Changing a nanobody against a LUD domain-containing protein

The target was a LUD domain-containing protein from Alteromonadales: MSSRDQILQALGQITLPDQPLPVIDVEPNTEDLPGQYEASLAKVGGTLVRVTSLDEIQTYLNDRMEEGGQVMSLVEGLTGNRELNEQAHDLRDVDHTLVSAEFAVAENGAVFIKDTVTGHRVAPYITEHLAAVVKADAIYPTMHQAAPAIDLAPGSHGAFIAGPSKTADIEQALVIGAHGASSMTVFLLS

The starting nanobody, numbered sequentially rather than by an antibody scheme, was: QVQLQESGGGLVQAGGSLRLSCAVSGSDFRIESLDWYRQAPGKQRELVASLSSDGDTKYADSVKGRFTITRDNAKNTVYLQMNSLKPEDTAVYYCHAGIRDKYSRNMRIVYWGQGTQVTVSS

This is the structural model for those sequences.
Amino acid sequence: MSSRDQILQALGQITLPDQPLPVIDVEPNTEDLPGQYEASLAKVGGTLVRVTSLDEIQTYLNDRMEEGGQVMSLVEGLTGNRELNEQAHDLRDVDHTLVSAEFAVAENGAVFIKDTVTGHRVAPYITEHLAAVVKADAIYPTMHQAAPAIDLAPGSHGAFIAGPSKTADIEQALVIGAHGASSMTVFLLS
Amino acid sequence: QVQLQESGGGLVQAGGSLRLSCAVSGSDFRIESLDWYRQAPGKQRELVASLSSDGDTKYADSVKGRFTITRDNAKNTVYLQMNSLKPEDTAVYYCHAGIRDKYSRNMRIVYWGQGTQVTVSS
């Protein structure tokens, strides 16, 4: 018979849980946020590179292009050898994508990337190698502290990305077409 | 491709009710959180109601007892039932969803809806 599964579900409304803890009154540790972020990023398999200028990042991009890579830069002032096609584009050929991140989160190694920065809602998610630029003063200690800083236009989206996809996730992505970068570099610009 | 569709706004007299809907469509995703925000003219966006991943709800003080957030898992839809509406509730209401791709555990996607206008006349 039909389920109204369930009148109980309709009244109690349950989403599938993850495991957030309601620890709103805990004071975050703000000592050396870049160091905290670097440690968290390393735990999830990402790499932090500290830079003081865009030129240092351009050198990274140039090296990837010299190695024969297809490099797409979505950061103003930084140049790759691939462009984003607004009508249709096939990003499966792009080896490296560079994007701006709005901020980073020290506790988990995440960066937040808006879709309006990429101009394409899947671009940073299907590239094999993802690089992100974030300002060194834009690091929040926790996701709770970062939540108010999420600034999305109506009808848009953004993503928290914490390091590269793990090997098991990549194998499932290849079988079923799901996505995630196999490497992730975060440039912390001071 | 995930999309949010808000509906249910409109003009209503004070004391009336509206039910807002936020339908999440697409393939291969899991909804981790859904919130409703509102923004009145000249004001900042404010949280109205939150449904956490473990099923807990939170409400702004100004709407407690009048608004109820619920989810229909079969339809991937979250509702905001708004009763005893006041002119102060007039705003654009936005759905805000946190979504995890079913297969990419390193990534959480946050969506912001287009908004639906609620106008409460006195």

Every structure and binding outcome here was predicted by computation, and none was measured.

Round one changed the binder with R30S, L51F and V110F, and in the prediction this variant seemed to bind far less strongly than the starting design. Binder R30 and L51 had no steady target contact, but V110, in CDR3, nestled against target F112, I150, L152 and F160, its backbone hydrogen-bonded to G158. Phenylalanine may have been too big for that hydrophobic patch, although the variant could not be placed reliably and no change was tested alone.

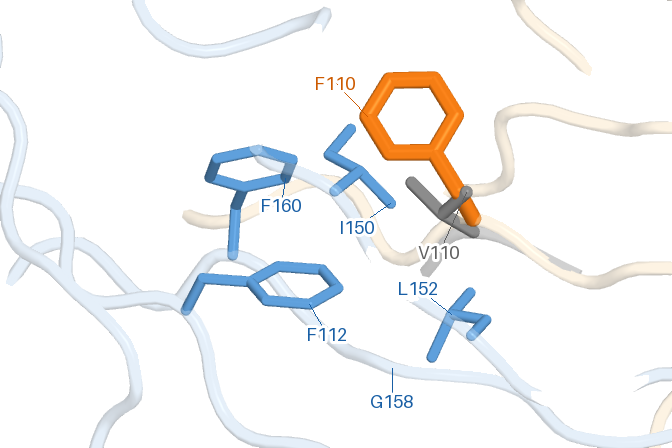
V110F laid onto the earlier pose near target F112, I150, L152 and F160, with the old side chain gray, the new one orange and target residues blue. These views use one predicted model apiece and draw its polar contacts as dashes; the discussion ignores those that don't recur across predictions.

Round two tried Y103R and N106L, and the model suggested that they left affinity far lower than before. In CDR3, Y103 had rested on target I176, while N106 paired backbones with target A162 and hydrogen-bonded to the backbone of G163. Leucine's side chain cannot form hydrogen bonds, which offers one possible cause, but no trustworthy pose emerged to check it.

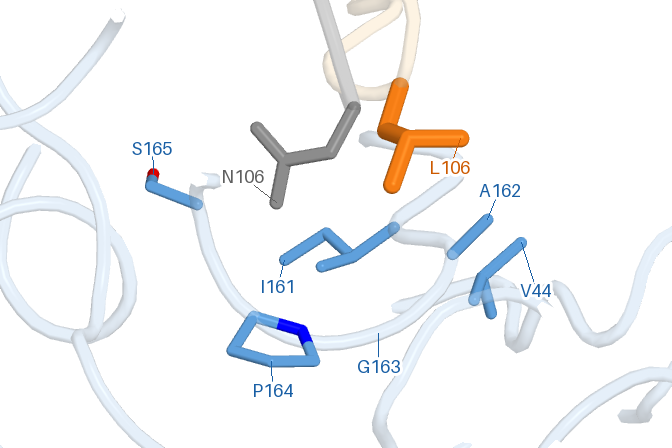
N106L overlaid on the earlier pose, beside target A162, G163 and P164.

With R30S, E32K and N106W engineered in for round three, the nanobody was predicted to be a far looser partner. The CDR1 residues R30 and E32 had made no consistent contact, and the variant's placement was uncertain. Suspicion again fell on losing N106, whose small amide suited the target's backbone, though the charge changes could have contributed.

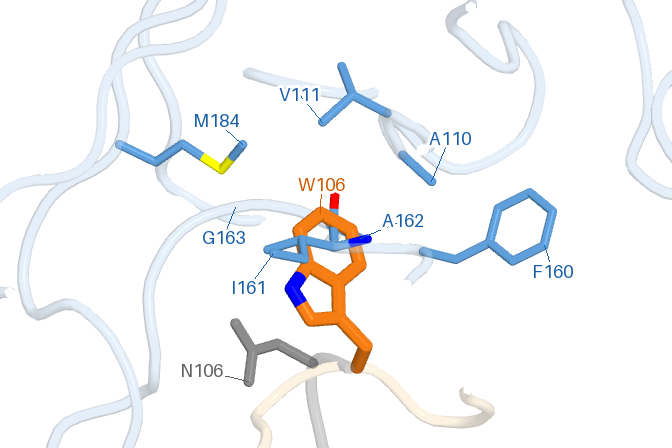
N106W overlaid on the earlier pose, among target F160, I161, A162 and G163.

Round four brought a binder carrying S53V, which roughly matched the running best in predicted binding. Neither side chain at this CDR2 position steadily engaged the target. The pose moved, and binder R45 lost its hydrogen bond to the backbone of target L152 at no apparent cost. The starting design stayed.

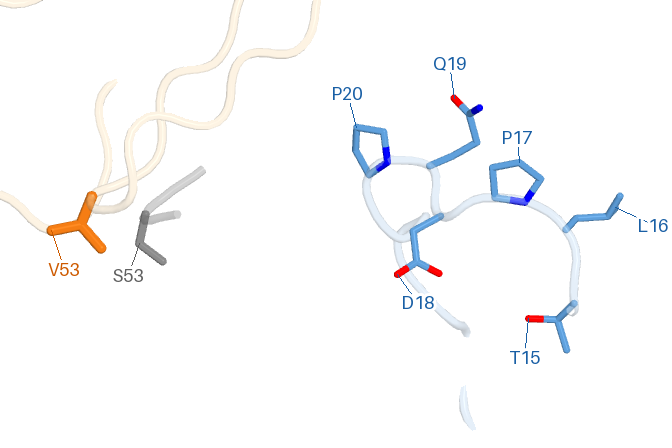
S53V, with the target stretch from T15 to P20.

After S104R, N106R and I109W in round five, the modelled interface was plausibly less stable. Binder S104 had grazed target G180, N106 had bonded to the target backbone, and I109 had leaned on target H157. These bulkier replacements may have crowded CDR3, but without a dependable pose that remained a guess.

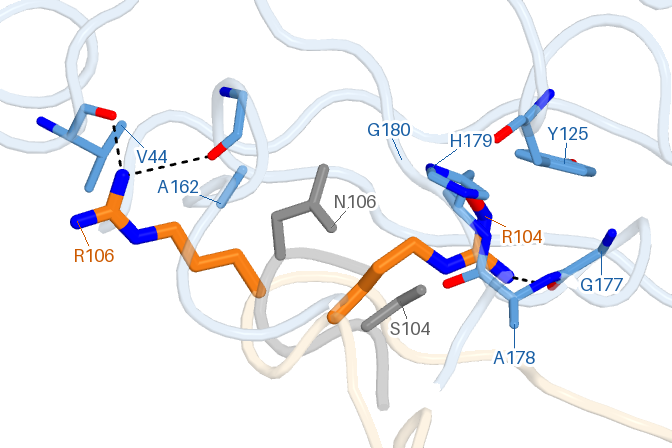
N106R and S104R near target A162, P164, H179 and G180.

Round six set R108L against the running best, and predicted binding came out better. Binder R108, in CDR3, had paired backbones with target F160. Leucine kept that pairing and also packed against F160, suggesting that a nonpolar side chain suited this aromatic neighbor. Although the pose shifted and binder Q1 let go of target R121, R108L was carried forward.

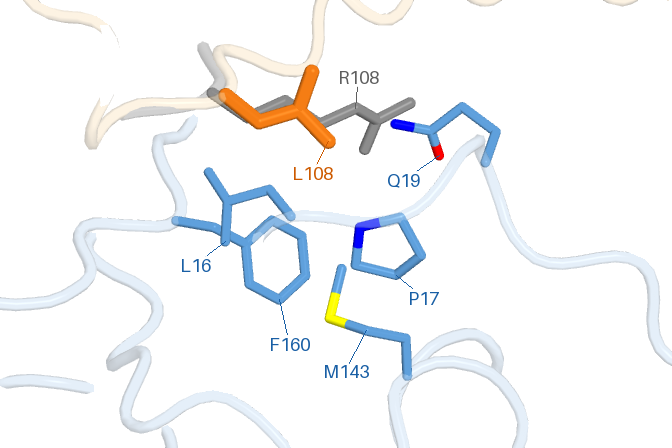
R108L beside target L16, M143 and F160.

In round seven, the S104F variant seemed, by prediction, to bind about as strongly as the running best. Serine had only brushed target S165, whereas phenylalanine, in an altered pose, lay against target I126, H179 and G180. The added contact brought no evident benefit, and the change was dropped.

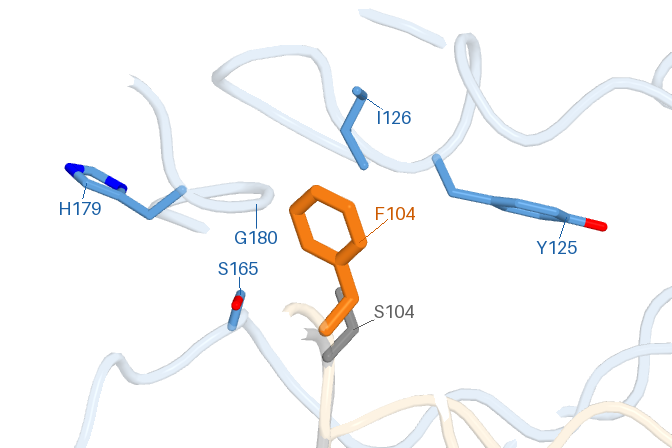
S104F with target I126, S165, H179 and G180.

Round eight combined G98I, K102L and M107I in CDR3, and the model suggested that they left affinity far higher. Where glycine had made no lasting contact, I98 reached target L11 and I14. Binder I107 touched target Y125 as well as I161, which methionine had already contacted, and position 102 stayed unengaged. As the pose adjusted, binder L108 also met target I14. Broader hydrophobic packing probably helped, though no single change could claim the credit. All three entered the running best.

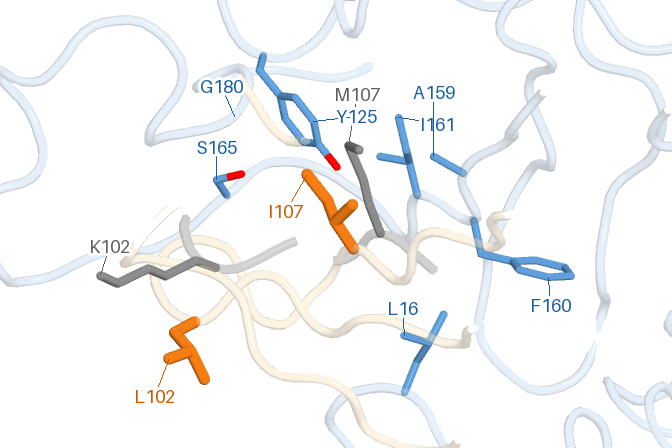
M107I and K102L, with target L16, Y125, F160 and I161.

Given Y103E and I109L in round nine, the nanobody was expected to be an essentially unchanged partner. Y103 had skimmed target T167 and Q172, while glutamate bonded through its backbone to T167 and lay against target H179. Binder position 109 traded target H157 for A159, and binder R30 and R100 gained salt bridges to target D18. Exposed charge pairs often gain little over contact with water, which might explain the tie. Neither change was kept.

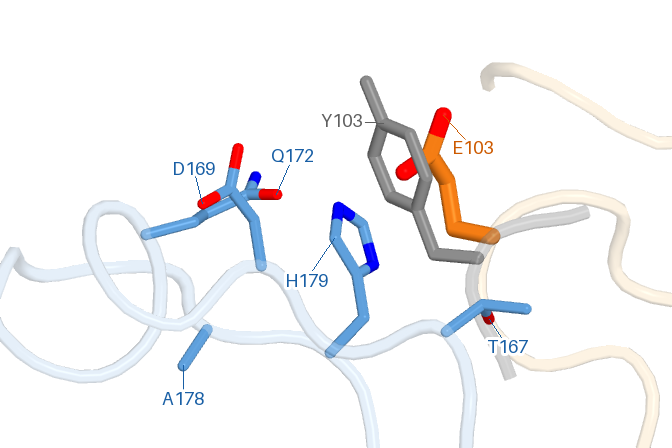
Y103E near target T167, Q172 and H179.

Round ten's binder carried D101G and Y103I, and it underperformed the running best in computed binding. Position 101 had no steady contact before or after. Isoleucine sat more fully on target T167 and Q172 than tyrosine had, but binder V110 lost touch with target F112. That loss, or a loop made floppier by glycine, may have outweighed the new packing.

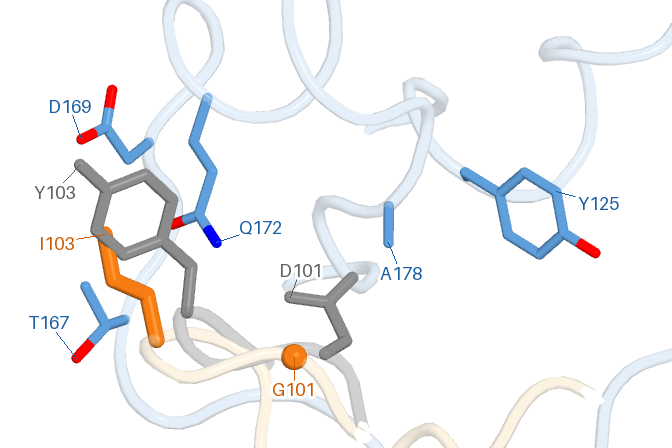
Y103I and D101G, with target T167, D169 and Q172.

After Y103I and S104F in round eleven, the predicted interface was plausibly as stable as before. Binder I103 settled on target Q172, which tyrosine had only grazed. In the running best, S104 hydrogen-bonded to the backbone of target G180, and phenylalanine exchanged that for packing on H179 and G180. Target D18 gained a salt bridge with binder R30 and contact with R100, but also came near the like-charged binder E32. Gains and losses perhaps cancelled, and the running best stood.

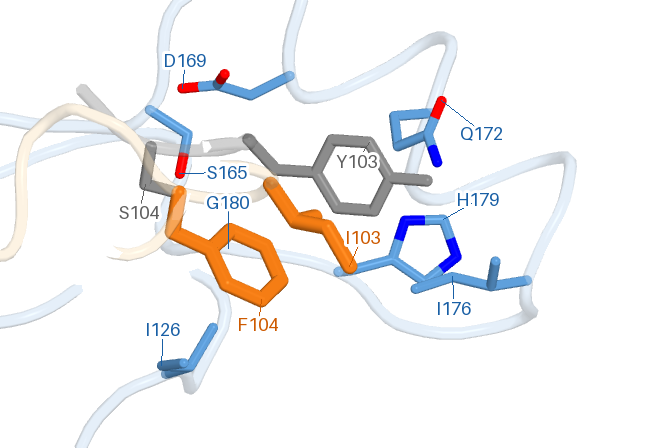
S104F and Y103I beside target Q172, H179 and G180.

Round twelve compared L108A and Y111L with the running best, and predicted binding was far worse. Binder L108 had spanned target I14 and L16, whereas alanine kept I14 and the backbone pairing with target F160 but lost L16. Binder position 111 still rested on target H157. The pose shifted, bringing new contacts with target V175, I176 and H179, which apparently did not make up for the smaller side chains.

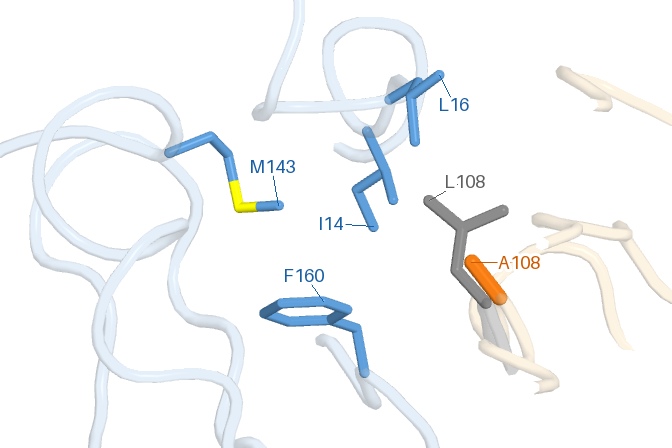
L108A among target I14, L16, M143 and F160.

In round thirteen, the variant with Y103R and L108G seemed in the model to bind far less strongly than the running best. Position 103 merely moved its glancing contacts to target V175 and G177. Glycine retained the backbone pairing with target F160 but touched neither I14 nor L16, and binder I98 also left I14 as the pose moved. Together with rounds six and twelve, this suggested that leucine's side chain mattered beyond the backbone pairing.

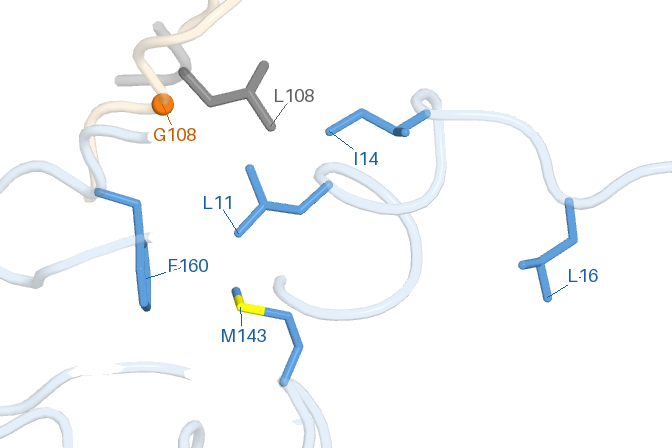
L108G with target L11, I14, L16 and F160.

Round fourteen made I98Y and R105S, and the model put affinity higher than before. In a shifted pose, Y98 lay on target L16, where isoleucine had contacted L11 and I14. S105 met target Q13, where arginine had only brushed L16 and P17. Binder E32 also reached target L16, while binder R100 hydrogen-bonded to the backbone of target I14, and binder D101 to target H179. The gain may have come from this wider reseating, and both changes were kept, their shares unresolved.

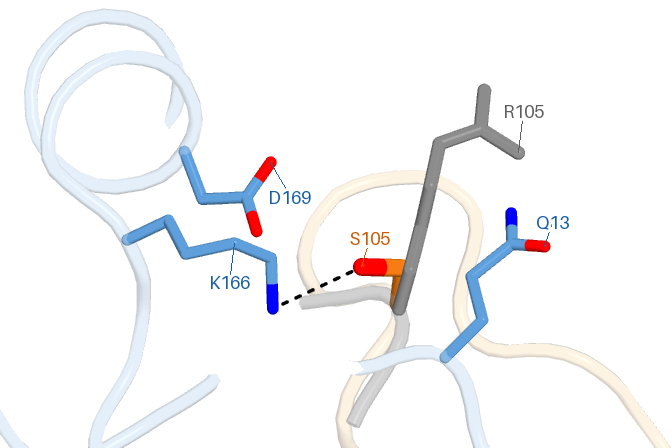
R105S near target Q13, K166 and D169.

With Y98K alone in round fifteen, the nanobody was predicted to be a looser partner. Lysine gave up tyrosine's contact with target L16 and found no steady replacement. The pose moved, and binder E32, R100 and S105 lost their holds on target L16, I14 and Q13, although binder S104 gained a hydrogen bond to the backbone of target G180. The aromatic ring had probably helped seat the binder against the target's N-terminal loop, and tyrosine stayed.

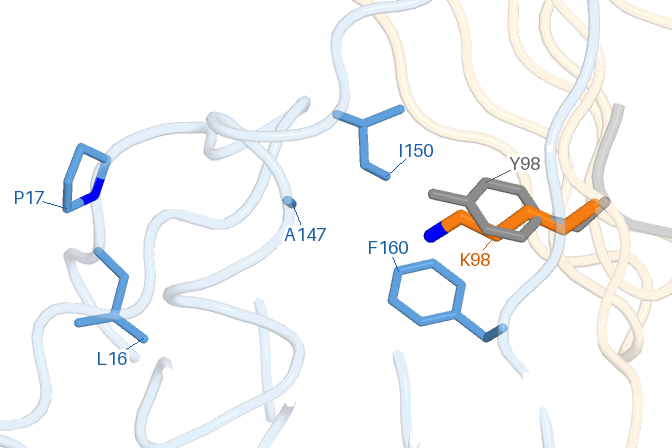
Y98K with target L16, P17, I150 and F160.

The overall best came from round fourteen. It differed from the start by G98Y, K102L, R105S, M107I and R108L, had a confidently modelled interface, and was predicted to bind far better.

Its sequence was: QVQLQESGGGLVQAGGSLRLSCAVSGSDFRIESLDWYRQAPGKQRELVASLSSDGDTKYADSVKGRFTITRDNAKNTVYLQMNSLKPEDTAVYYCHAYIRDLYSSNILIVYWGQGTQVTVSS

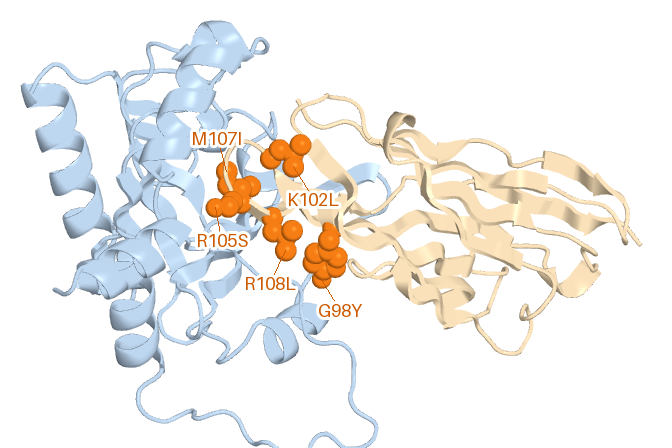
The whole final complex, with the target pale blue, the binder pale orange and side chains that differ from the start as orange spheres.

So what did this target want? The predictions favored an extended stretch of CDR3 and the adjoining framework, with binder N106, L108, V110, W112 and G113 pairing backbones along target G155 to A162. They favored compact hydrophobic side chains along it: valine at 110 against target F112, I150, L152 and F160, leucine at 108 against target I14 and L16, and, less certainly, isoleucine at 107 on target I161. They also favored tyrosine over lysine at binder position 98, beside target L16, and keeping asparagine at 106 for its hydrogen bonds.

Extra bulk at binder position 104 brought no predicted gain. The predictions argued against arginine at 108 and lysine at 98, and, on the weaker evidence of combined changes, against shrinking L108, enlarging V110 or replacing N106.